A serine near the end of a helix lay at the centre of the site on the target, a DUF2493 domain-containing protein from Brachyspira, and was covered by the first antigen-binding loop (CDR1) of a nanobody. All structures described here, and all gains, losses and unchanged outcomes, were computed rather than measured.

Target sequence: MKIMKYLIAGSRDFNNYNLLLQVLSQYKKPDIIIEGGARGADLLGKRFAKDNNIECQEYKANWEKFGKSAGYRRNAEMVNQLNYNDIAFIFWDGKSKGTKHTIDLCNKKNIKTIITYF

Starting nanobody: EVQLVESGGGLVQPGGSLRLSCAASGFTIWIFALAWYRQAPGKGRELVAGILGSGSTKYADSVKGRFTISRDNAKNTLYLQMNSLRPEDTAVYYCAALLGGSGFRASEMQYWGQGTLVTVSS

Structure prediction before any mutation:
């Protein structure tokens, strides 16, 4: 009926694929995975989409064009795709500022946000 | 707690059909490698059919064309449709699951059901 999207985001040093699987195993299969093209949580989100044959929409930051602001622009583009039916899954070391930015955007938009600290 | 519960076994004549079900609780099945195994008396447990999170399937040569593995993510249930049953299909059938698995080695499976008996006899 409605398209359900999961944002997979988090810190660049997140490398625990089994933890990602355990968290997502409690939720229904989405129609689309959204991830930001960075290493860490984004890369694991892309792998997850491939391993489960889920459409993956990757939003890479354009560092060449936008310089220092590229990551924040990419985060906004990703969160802009989410609505009230969607879920953000965040894997956060509690310190990463890029991850904090994504969380703040999701909260502002009232997106259901599941934060897994590592 | 993860649980797998098989049902649908029974006595059936050669050439008949049965549909086995494996209801899962404690997790959503779509993310698991899922499989049916069977064990005949005096024999080891053998893979019958498997399905990955991607939807890719594998069948034992002895059941290809006769058995179909499928899943219903909404009902959180794995199925095995068994057609054209033969006496050599008689066995206890088990469902098994492995989180994020890419294959169907029995020694790697994390969760097992208790089994359901299928008897194919005149």
């Amino acid at each position: 009926m409605k398209i359900m999207k999961y944002l997979i985001a988090g810190s660049r040093d997140f490398n625990n694929y089994n933890l990602l699987l355990q968290v997502l195993s409690q939720y229904k299969k989405p129609d689309i995975i959204i991830e930001g093209g960075a290493r860490g949580a984004d890369l694991l989100g892309k792998r997850f989409a491939k391993d489960n044959n889920i459409e993956c929409q990757e939003y890479k930051a354009n560092w060449e064009k936008f310089g220092k602001s590229a990551g924040y622009r990419r985060n906004a583009e990703m969160v802009n795709q989410l609505n009230y039916n969607d879920i953000a899954f965040i894997f956060w070391d509690g310190k990463s500022k890029g991850t904090k930015h994504t969380i703040d955007l999701c909260n502002k938009k009232n997106i259901k946000t599941i934060i897994t600290y590592f | 707690e993860v649980q797998l519960v098989e049902s649908g076994g029974g006595l059936v004549q050669p050439g008949g059909s049965l549909r086995l079900s494996c209801a899962a609780s404690g997790f959503t099945i779509w993310i698991f490698a899922l499989a049916w195994y069977r064990q005949a008396p005096g024999k080891g447990r053998e893979l019958v059919a498997g399905i990955l999170g991607s939807g890719s399937t594998k069948y034992a040569d002895s059941v290809k064309g006769r058995f179909t593995i499928s899943r219903d993510n909404a009902k959180n249930t794995l199925y095995l449709q068994m057609n054209s049953l033969r006496p050599e299909d008689t066995a206890v059938y088990y469902c098994a699951a492995l989180l994020g698995g890419s294959g169907f080695r029995a020694s790697e499976m994390q969760y097992w059901g208790q089994g359901t008996l299928v008897t194919v006899s005149s």

Residues are numbered sequentially along each chain, not by an antibody scheme. Every replacement was in the binder, and each mutant was made from and compared with the parent sequence, the best design up to that point.

Gly100→Lys altered a CDR3 residue that only grazed target Leu21. It was predicted to impair binding severely. No reliable pose was obtained, possibly because the loop needed glycine's small size or flexibility.

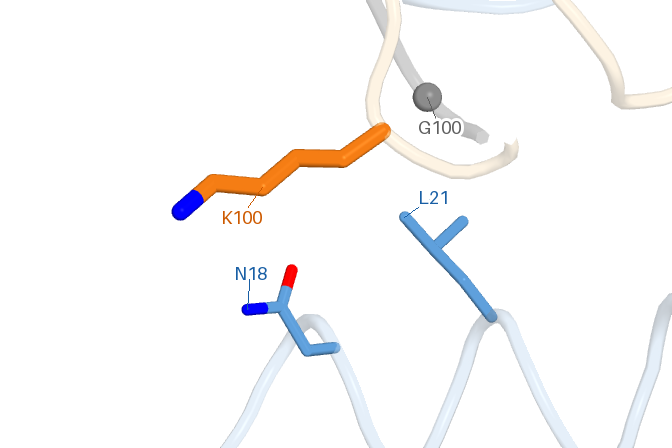
Gly100→Lys is shown near target Asn18 and Leu21, with the old residue gray, the new one orange and the target's residues blue. Here and below, any dashes link polar atoms that lie close in one sampled model; the discussion ignores those that don't recur across predictions.

Leu99→Phe enlarged the CDR3 side chain resting against target Leu21 and Gln22. Predicted binding was greatly impaired, and the nanobody could not be placed with confidence. A rigid ring may have fitted this helix surface poorly.

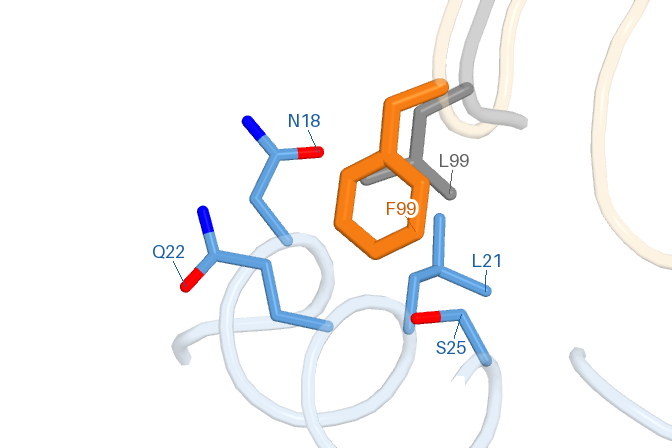
Leu99→Phe is shown with target Leu21 and Gln22.

Thr28→Arg/Gly53→Glu/Gly100→Tyr changed all three loops. Thr28 had hydrogen-bonded to the backbone of target Ser25 and Tyr27, while Gly53 lightly touched target Lys29, Asp51 and Asn52, and Gly100 target Leu21. The combination was predicted to impair binding heavily. It gave no dependable pose, and no single replacement could be blamed.

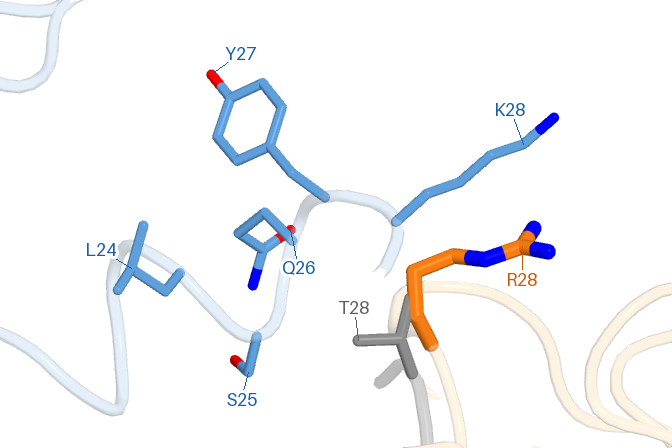
Thr28→Arg is shown beside target Ser25, Gln26 and Tyr27.

Ile31→Val shortened a CDR1 side chain lying against target Leu21, Leu24, Ser25 and Phe48. Predicted binding was essentially unchanged, and the parent sequence was kept. Valine retained only Ser25 and Phe48, suggesting that reaching the two leucines added little.

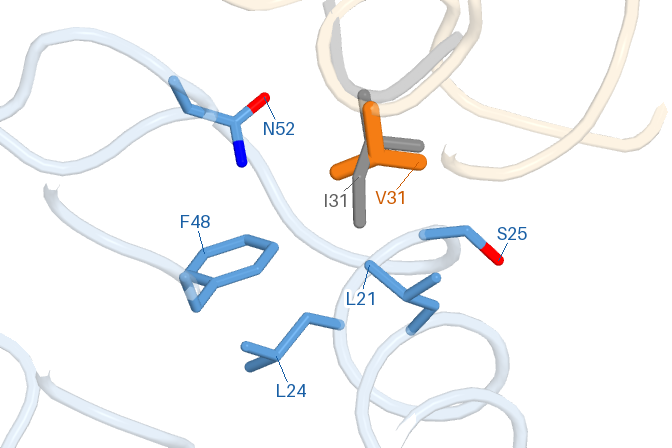
Ile31→Val is shown among target Leu21, Leu24, Ser25 and Phe48.

Phe27→Met exchanged a CDR1 ring that brushed target Ser25 and Gln26 for a flexible chain. The computed effect was neutral, and the mutant was not adopted. Methionine skimmed Ser25 alone, and the backbone hydrogen bond from binder Gly26 to target Gln26 disappeared at no evident cost.

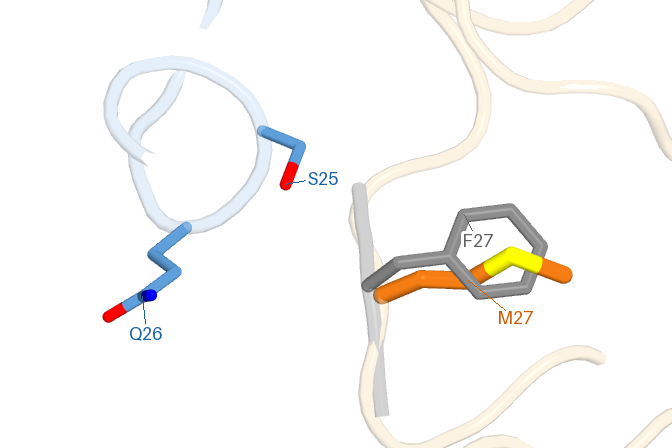
Phe27→Met is shown with target Ser25 and Gln26.

Ser54→Ile affected a CDR2 residue whose backbone hydrogen-bonded to that of target Asp51. It was predicted to impair binding, and the pose became uncertain. Although the bond required no side chain, a bulky, β-branched residue may have disfavored the loop shape supporting it.

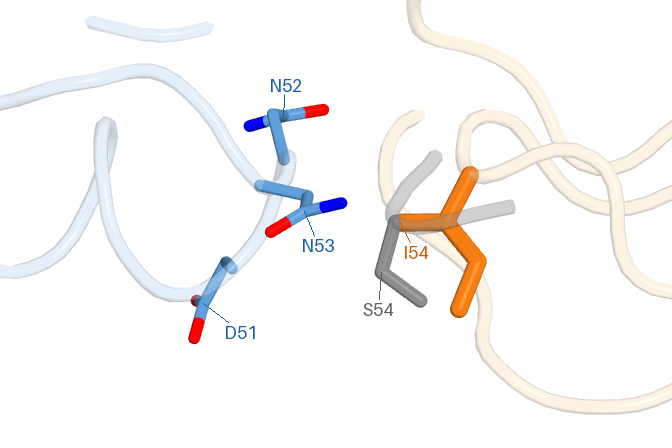
Ser54→Ile is shown near target Asp51, Asn52 and Asn53.

Phe27→Thr put a small polar residue in place of the ring bordering target Ser25 and Gln26. This was predicted to improve binding, and the mutant became the parent sequence. Threonine formed a hydrogen bond to the Ser25 backbone, which probably outweighed the loss of the bond between binder Gly26 and target Gln26.

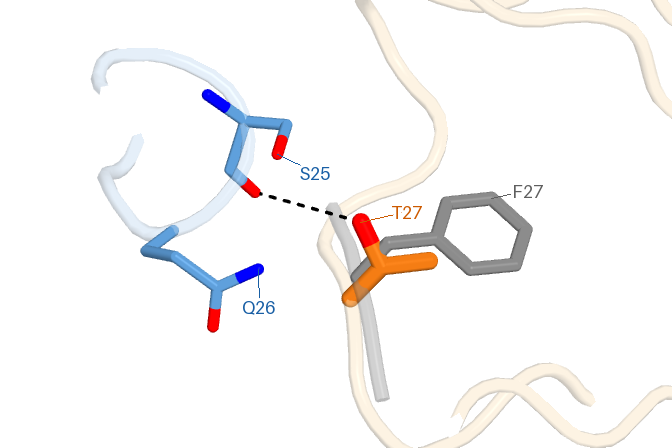
Phe27→Thr is shown with target Ser25 and Gln26.

Ile31→Val was then made alongside Thr27, trimming the side chain that met target Leu21, Leu24, Ser25 and Phe48. Again no appreciable change in binding was predicted, so isoleucine stayed. The remaining contacts, with Ser25 and Phe48, apparently sufficed.

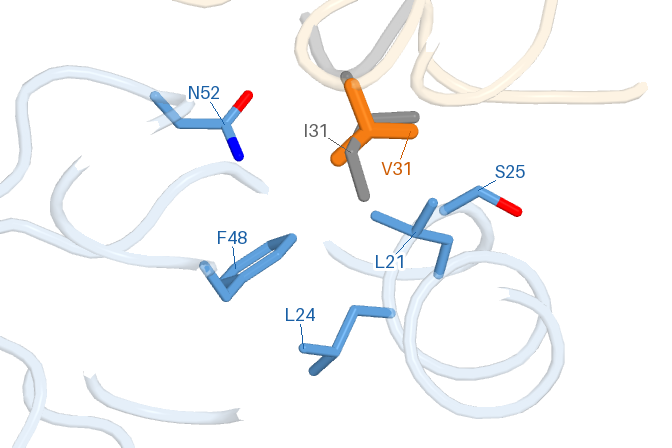
Ile31→Val is shown facing target Leu21, Leu24, Ser25 and Phe48.

Leu99→Gln introduced an amide where leucine leaned on target Leu21 and Gln22. A large impairment of binding was predicted, with no trustworthy pose. Since glutamine is similar in size, the loss of nonpolar packing was a plausible cause.

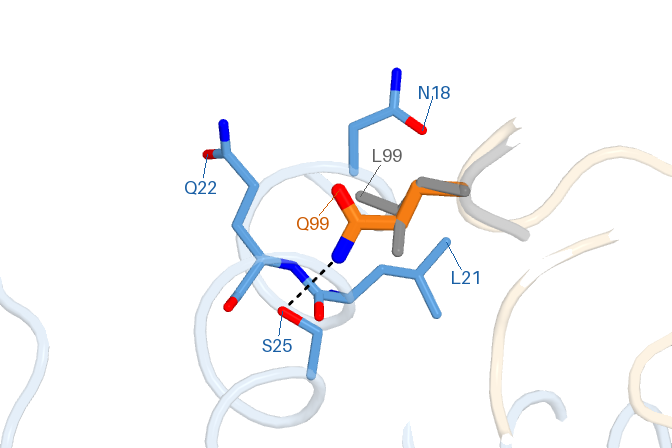
Leu99→Gln is shown beside target Leu21 and Gln22.

Thr27→Asn changed the residue bonded to the backbone of target Ser25, and was predicted to impair binding. Asparagine still hydrogen-bonded to Ser25, but no longer to its backbone. The geometry of the bond therefore seemed to matter more than polarity alone.

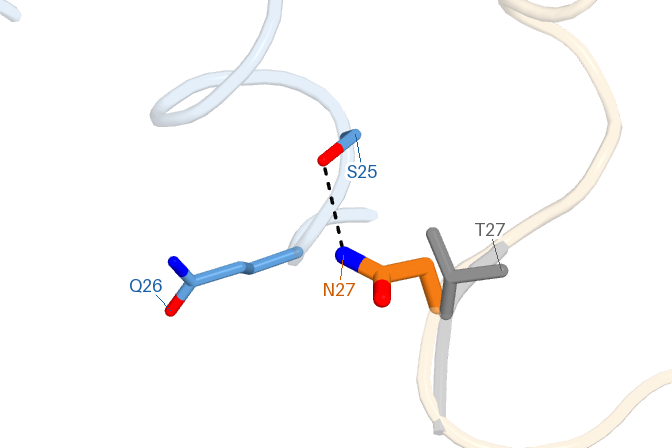
Thr27→Asn is shown with target Ser25 and Gln26.

Gly53→Ser/Leu99→Ile/Gly100→Ser reshaped the side chain on target Leu21 and Gln22 and replaced the glycines that skirted target Lys29, Asp51 and Asn52 (Gly53) and Leu21 (Gly100). Modelled binding was sharply impaired. No convincing complex emerged, and the contributions could not be separated from this mutant alone.

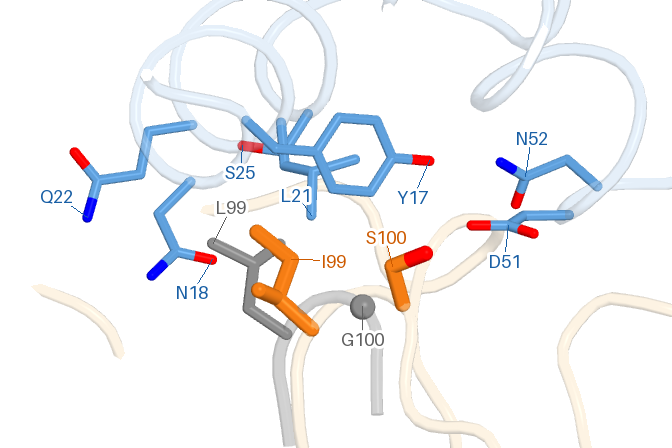
Leu99→Ile/Gly100→Ser is shown near target Asn18, Leu21 and Gln22.

Leu99→Ile by itself isolated the change against target Leu21 and Gln22. It was predicted to impair binding, though less than the triple mutant. Isoleucine touched the same residues, so the contacts did not explain the loss. The comparison implied that one or both serines had done further harm.

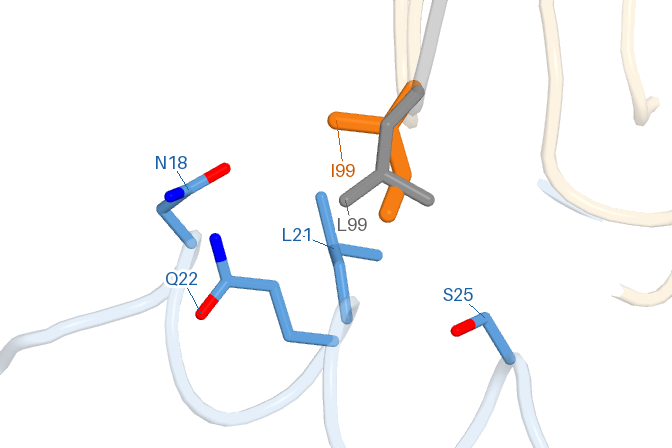
Leu99→Ile is shown with target Leu21 and Gln22.

Trp30→Glu removed a CDR1 ring that hydrogen-bonded to the backbone of target Tyr27 and nestled among target Lys28, Lys29, Pro30, Phe48, Asn52 and Ile54. The mutant was predicted to impair binding drastically and had no well-defined pose. Any attraction to the lysines presumably could not make up for the broad aromatic packing.

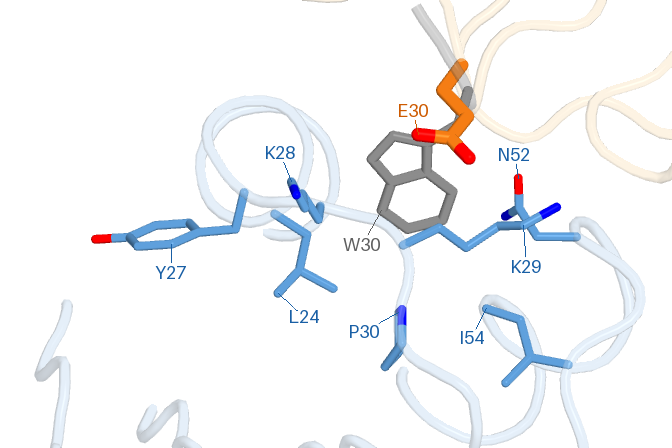
Trp30→Glu is shown among target Tyr27, Lys28, Lys29, Pro30, Asn52 and Ile54.

Thr28→Met replaced a residue that touched target Ser25 and bonded to its backbone through both main chain and hydroxyl. Predicted binding improved, and this mutant became the parent sequence. Methionine kept the main-chain bond and spread across target Ser25, Gln26 and Tyr27, while binder Gly26 regained its bond to Gln26. These gains likely more than repaid the lost hydroxyl.

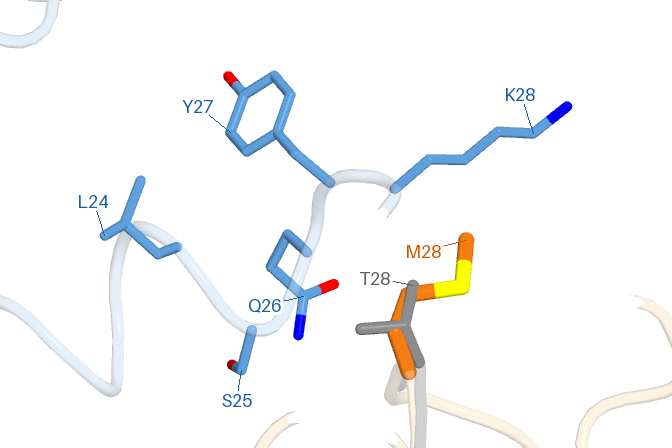
Thr28→Met is shown along target Ser25, Gln26 and Tyr27.

Thr27→Phe/Trp30→Tyr/Ile31→Val revised the threonine bonded to target Ser25, the tryptophan between the target's Tyr27–Pro30 loop and Phe48, and the isoleucine on target Leu21, Leu24, Ser25 and Phe48. Together they were predicted to improve binding, and all were carried forward. Phe27 made only glancing contact, Tyr30 kept tryptophan's partners except Tyr27 and Ile54, and Val31 held Ser25 and Phe48. These sparser contacts did not account for the gain, which could not be assigned to one replacement.

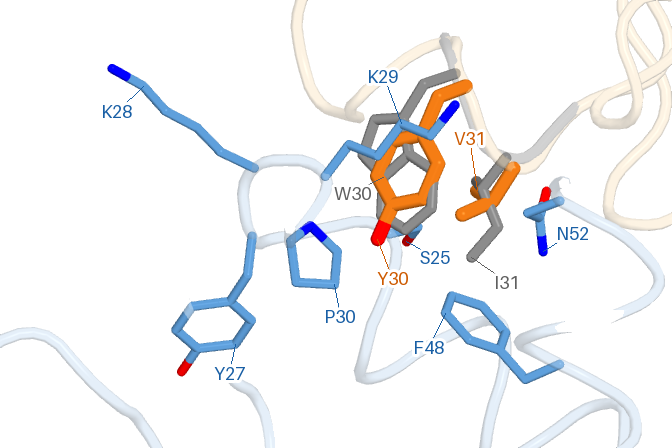
Trp30→Tyr/Ile31→Val is shown with target Ser25, Lys28, Lys29, Pro30, Phe48 and Asn52.

Met28→His changed a side chain now lying along target Ser25, Tyr27 and Lys28. Binding was predicted to stay about level, and methionine was retained. Histidine preserved those contacts and the main-chain bond while adding target Gln26, suggesting that either side chain could cover this surface.

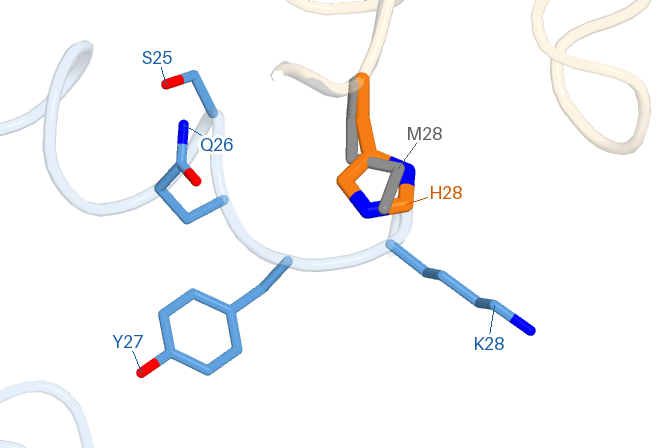
Met28→His is shown beside target Ser25, Gln26, Tyr27 and Lys28.

Met28→Arg/Val31→Gln/Leu99→Val altered the residues covering, respectively, target Ser25, Tyr27 and Lys28; Ser25 and Phe48; and Leu21 and Gln22. A severe impairment of binding was predicted, without a credible pose. Added charge, polarity beside Phe48 or shorter reach at position 99 could each have contributed.

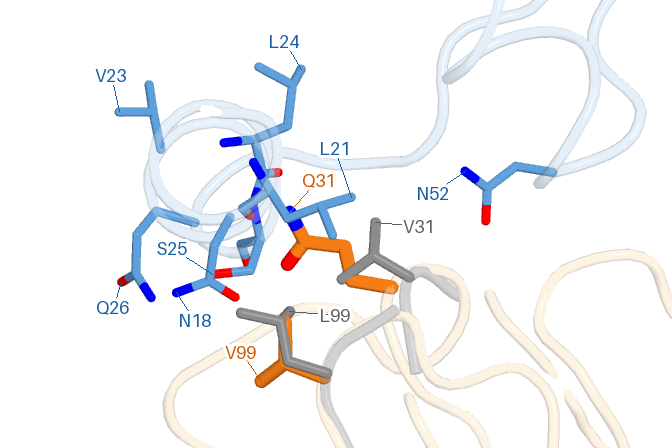
Val31→Gln/Leu99→Val is shown laid onto the pose of the parent sequence, near target Leu21, Leu24 and Ser25.

Leu99→Tyr placed a phenol ring where leucine met target Leu21 and Gln22. It was predicted to impair binding greatly, leaving the nanobody's placement unresolved. As with phenylalanine, the ring was probably the wrong shape for this patch.

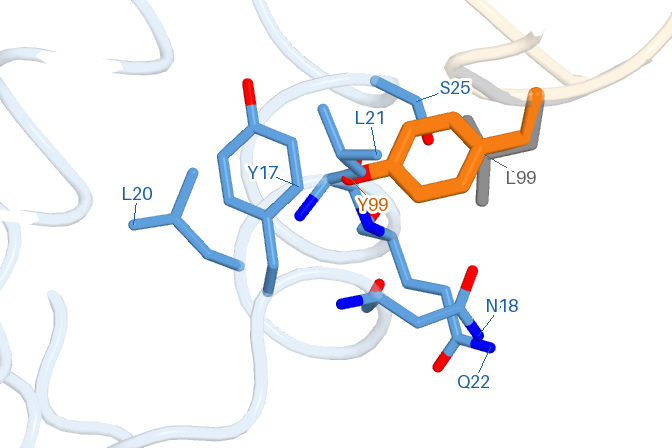
Leu99→Tyr is shown with target Asn18, Leu21 and Gln22.

Phe32→Thr shrank a CDR1 residue in marginal contact with target Ser25. Computed binding was impaired, and threonine made no persistent contact with the target. So small a contact hardly explained the loss, but the ring may have supported the binder's own loops.

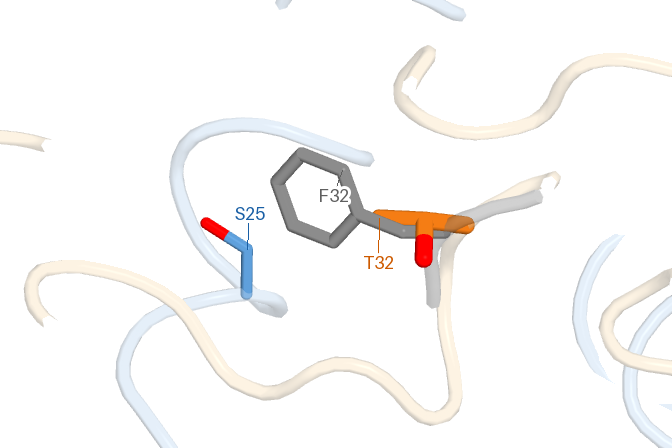
Phe32→Thr is shown near target Ser25.

The best design overall differed from the start by Thr28→Met/Trp30→Tyr/Ile31→Val, position 27 having returned to phenylalanine. This set was predicted to improve binding greatly, and the interface was modelled with confidence.

Final nanobody: EVQLVESGGGLVQPGGSLRLSCAASGFMIYVFALAWYRQAPGKGRELVAGILGSGSTKYADSVKGRFTISRDNAKNTLYLQMNSLRPEDTAVYYCAALLGGSGFRASEMQYWGQGTLVTVSS

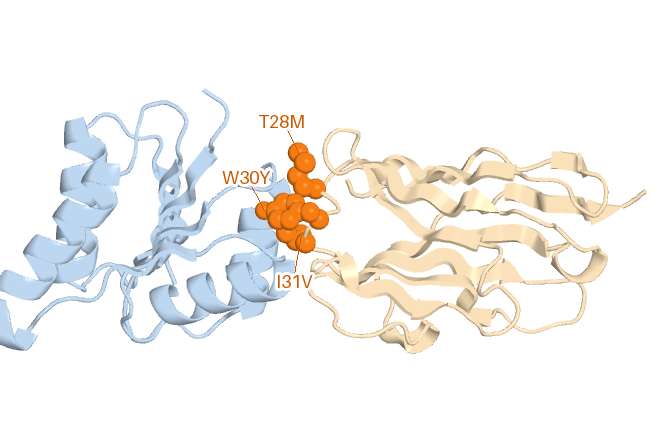
The final complex is shown with the target pale blue, the binder pale orange and the side chains that differ from the start as orange spheres.

Overall, the predictions favored a binder that wrapped CDR1 around target Ser25. Binder position 28 did best with methionine or histidine lying along the target above a main-chain hydrogen bond. Position 30 suited an aromatic ring between the target's Lys28–Pro30 segment and Phe48, and position 31 a compact nonpolar residue, valine or isoleucine. On the flanks, binder Ser54 bonded to the backbone of target Asp51, and Leu99 was preferred against target Leu21 and Gln22 over every alternative tried. At position 27, threonine beat phenylalanine as a single replacement, although the best design did without it. The predictions argued against aromatic, polar or β-branched residues at binder position 99, glutamate at 30, isoleucine at 54, threonine at 32 and asparagine in place of Thr27. They also favored keeping Gly100 and, less certainly because it was never changed alone, Gly53.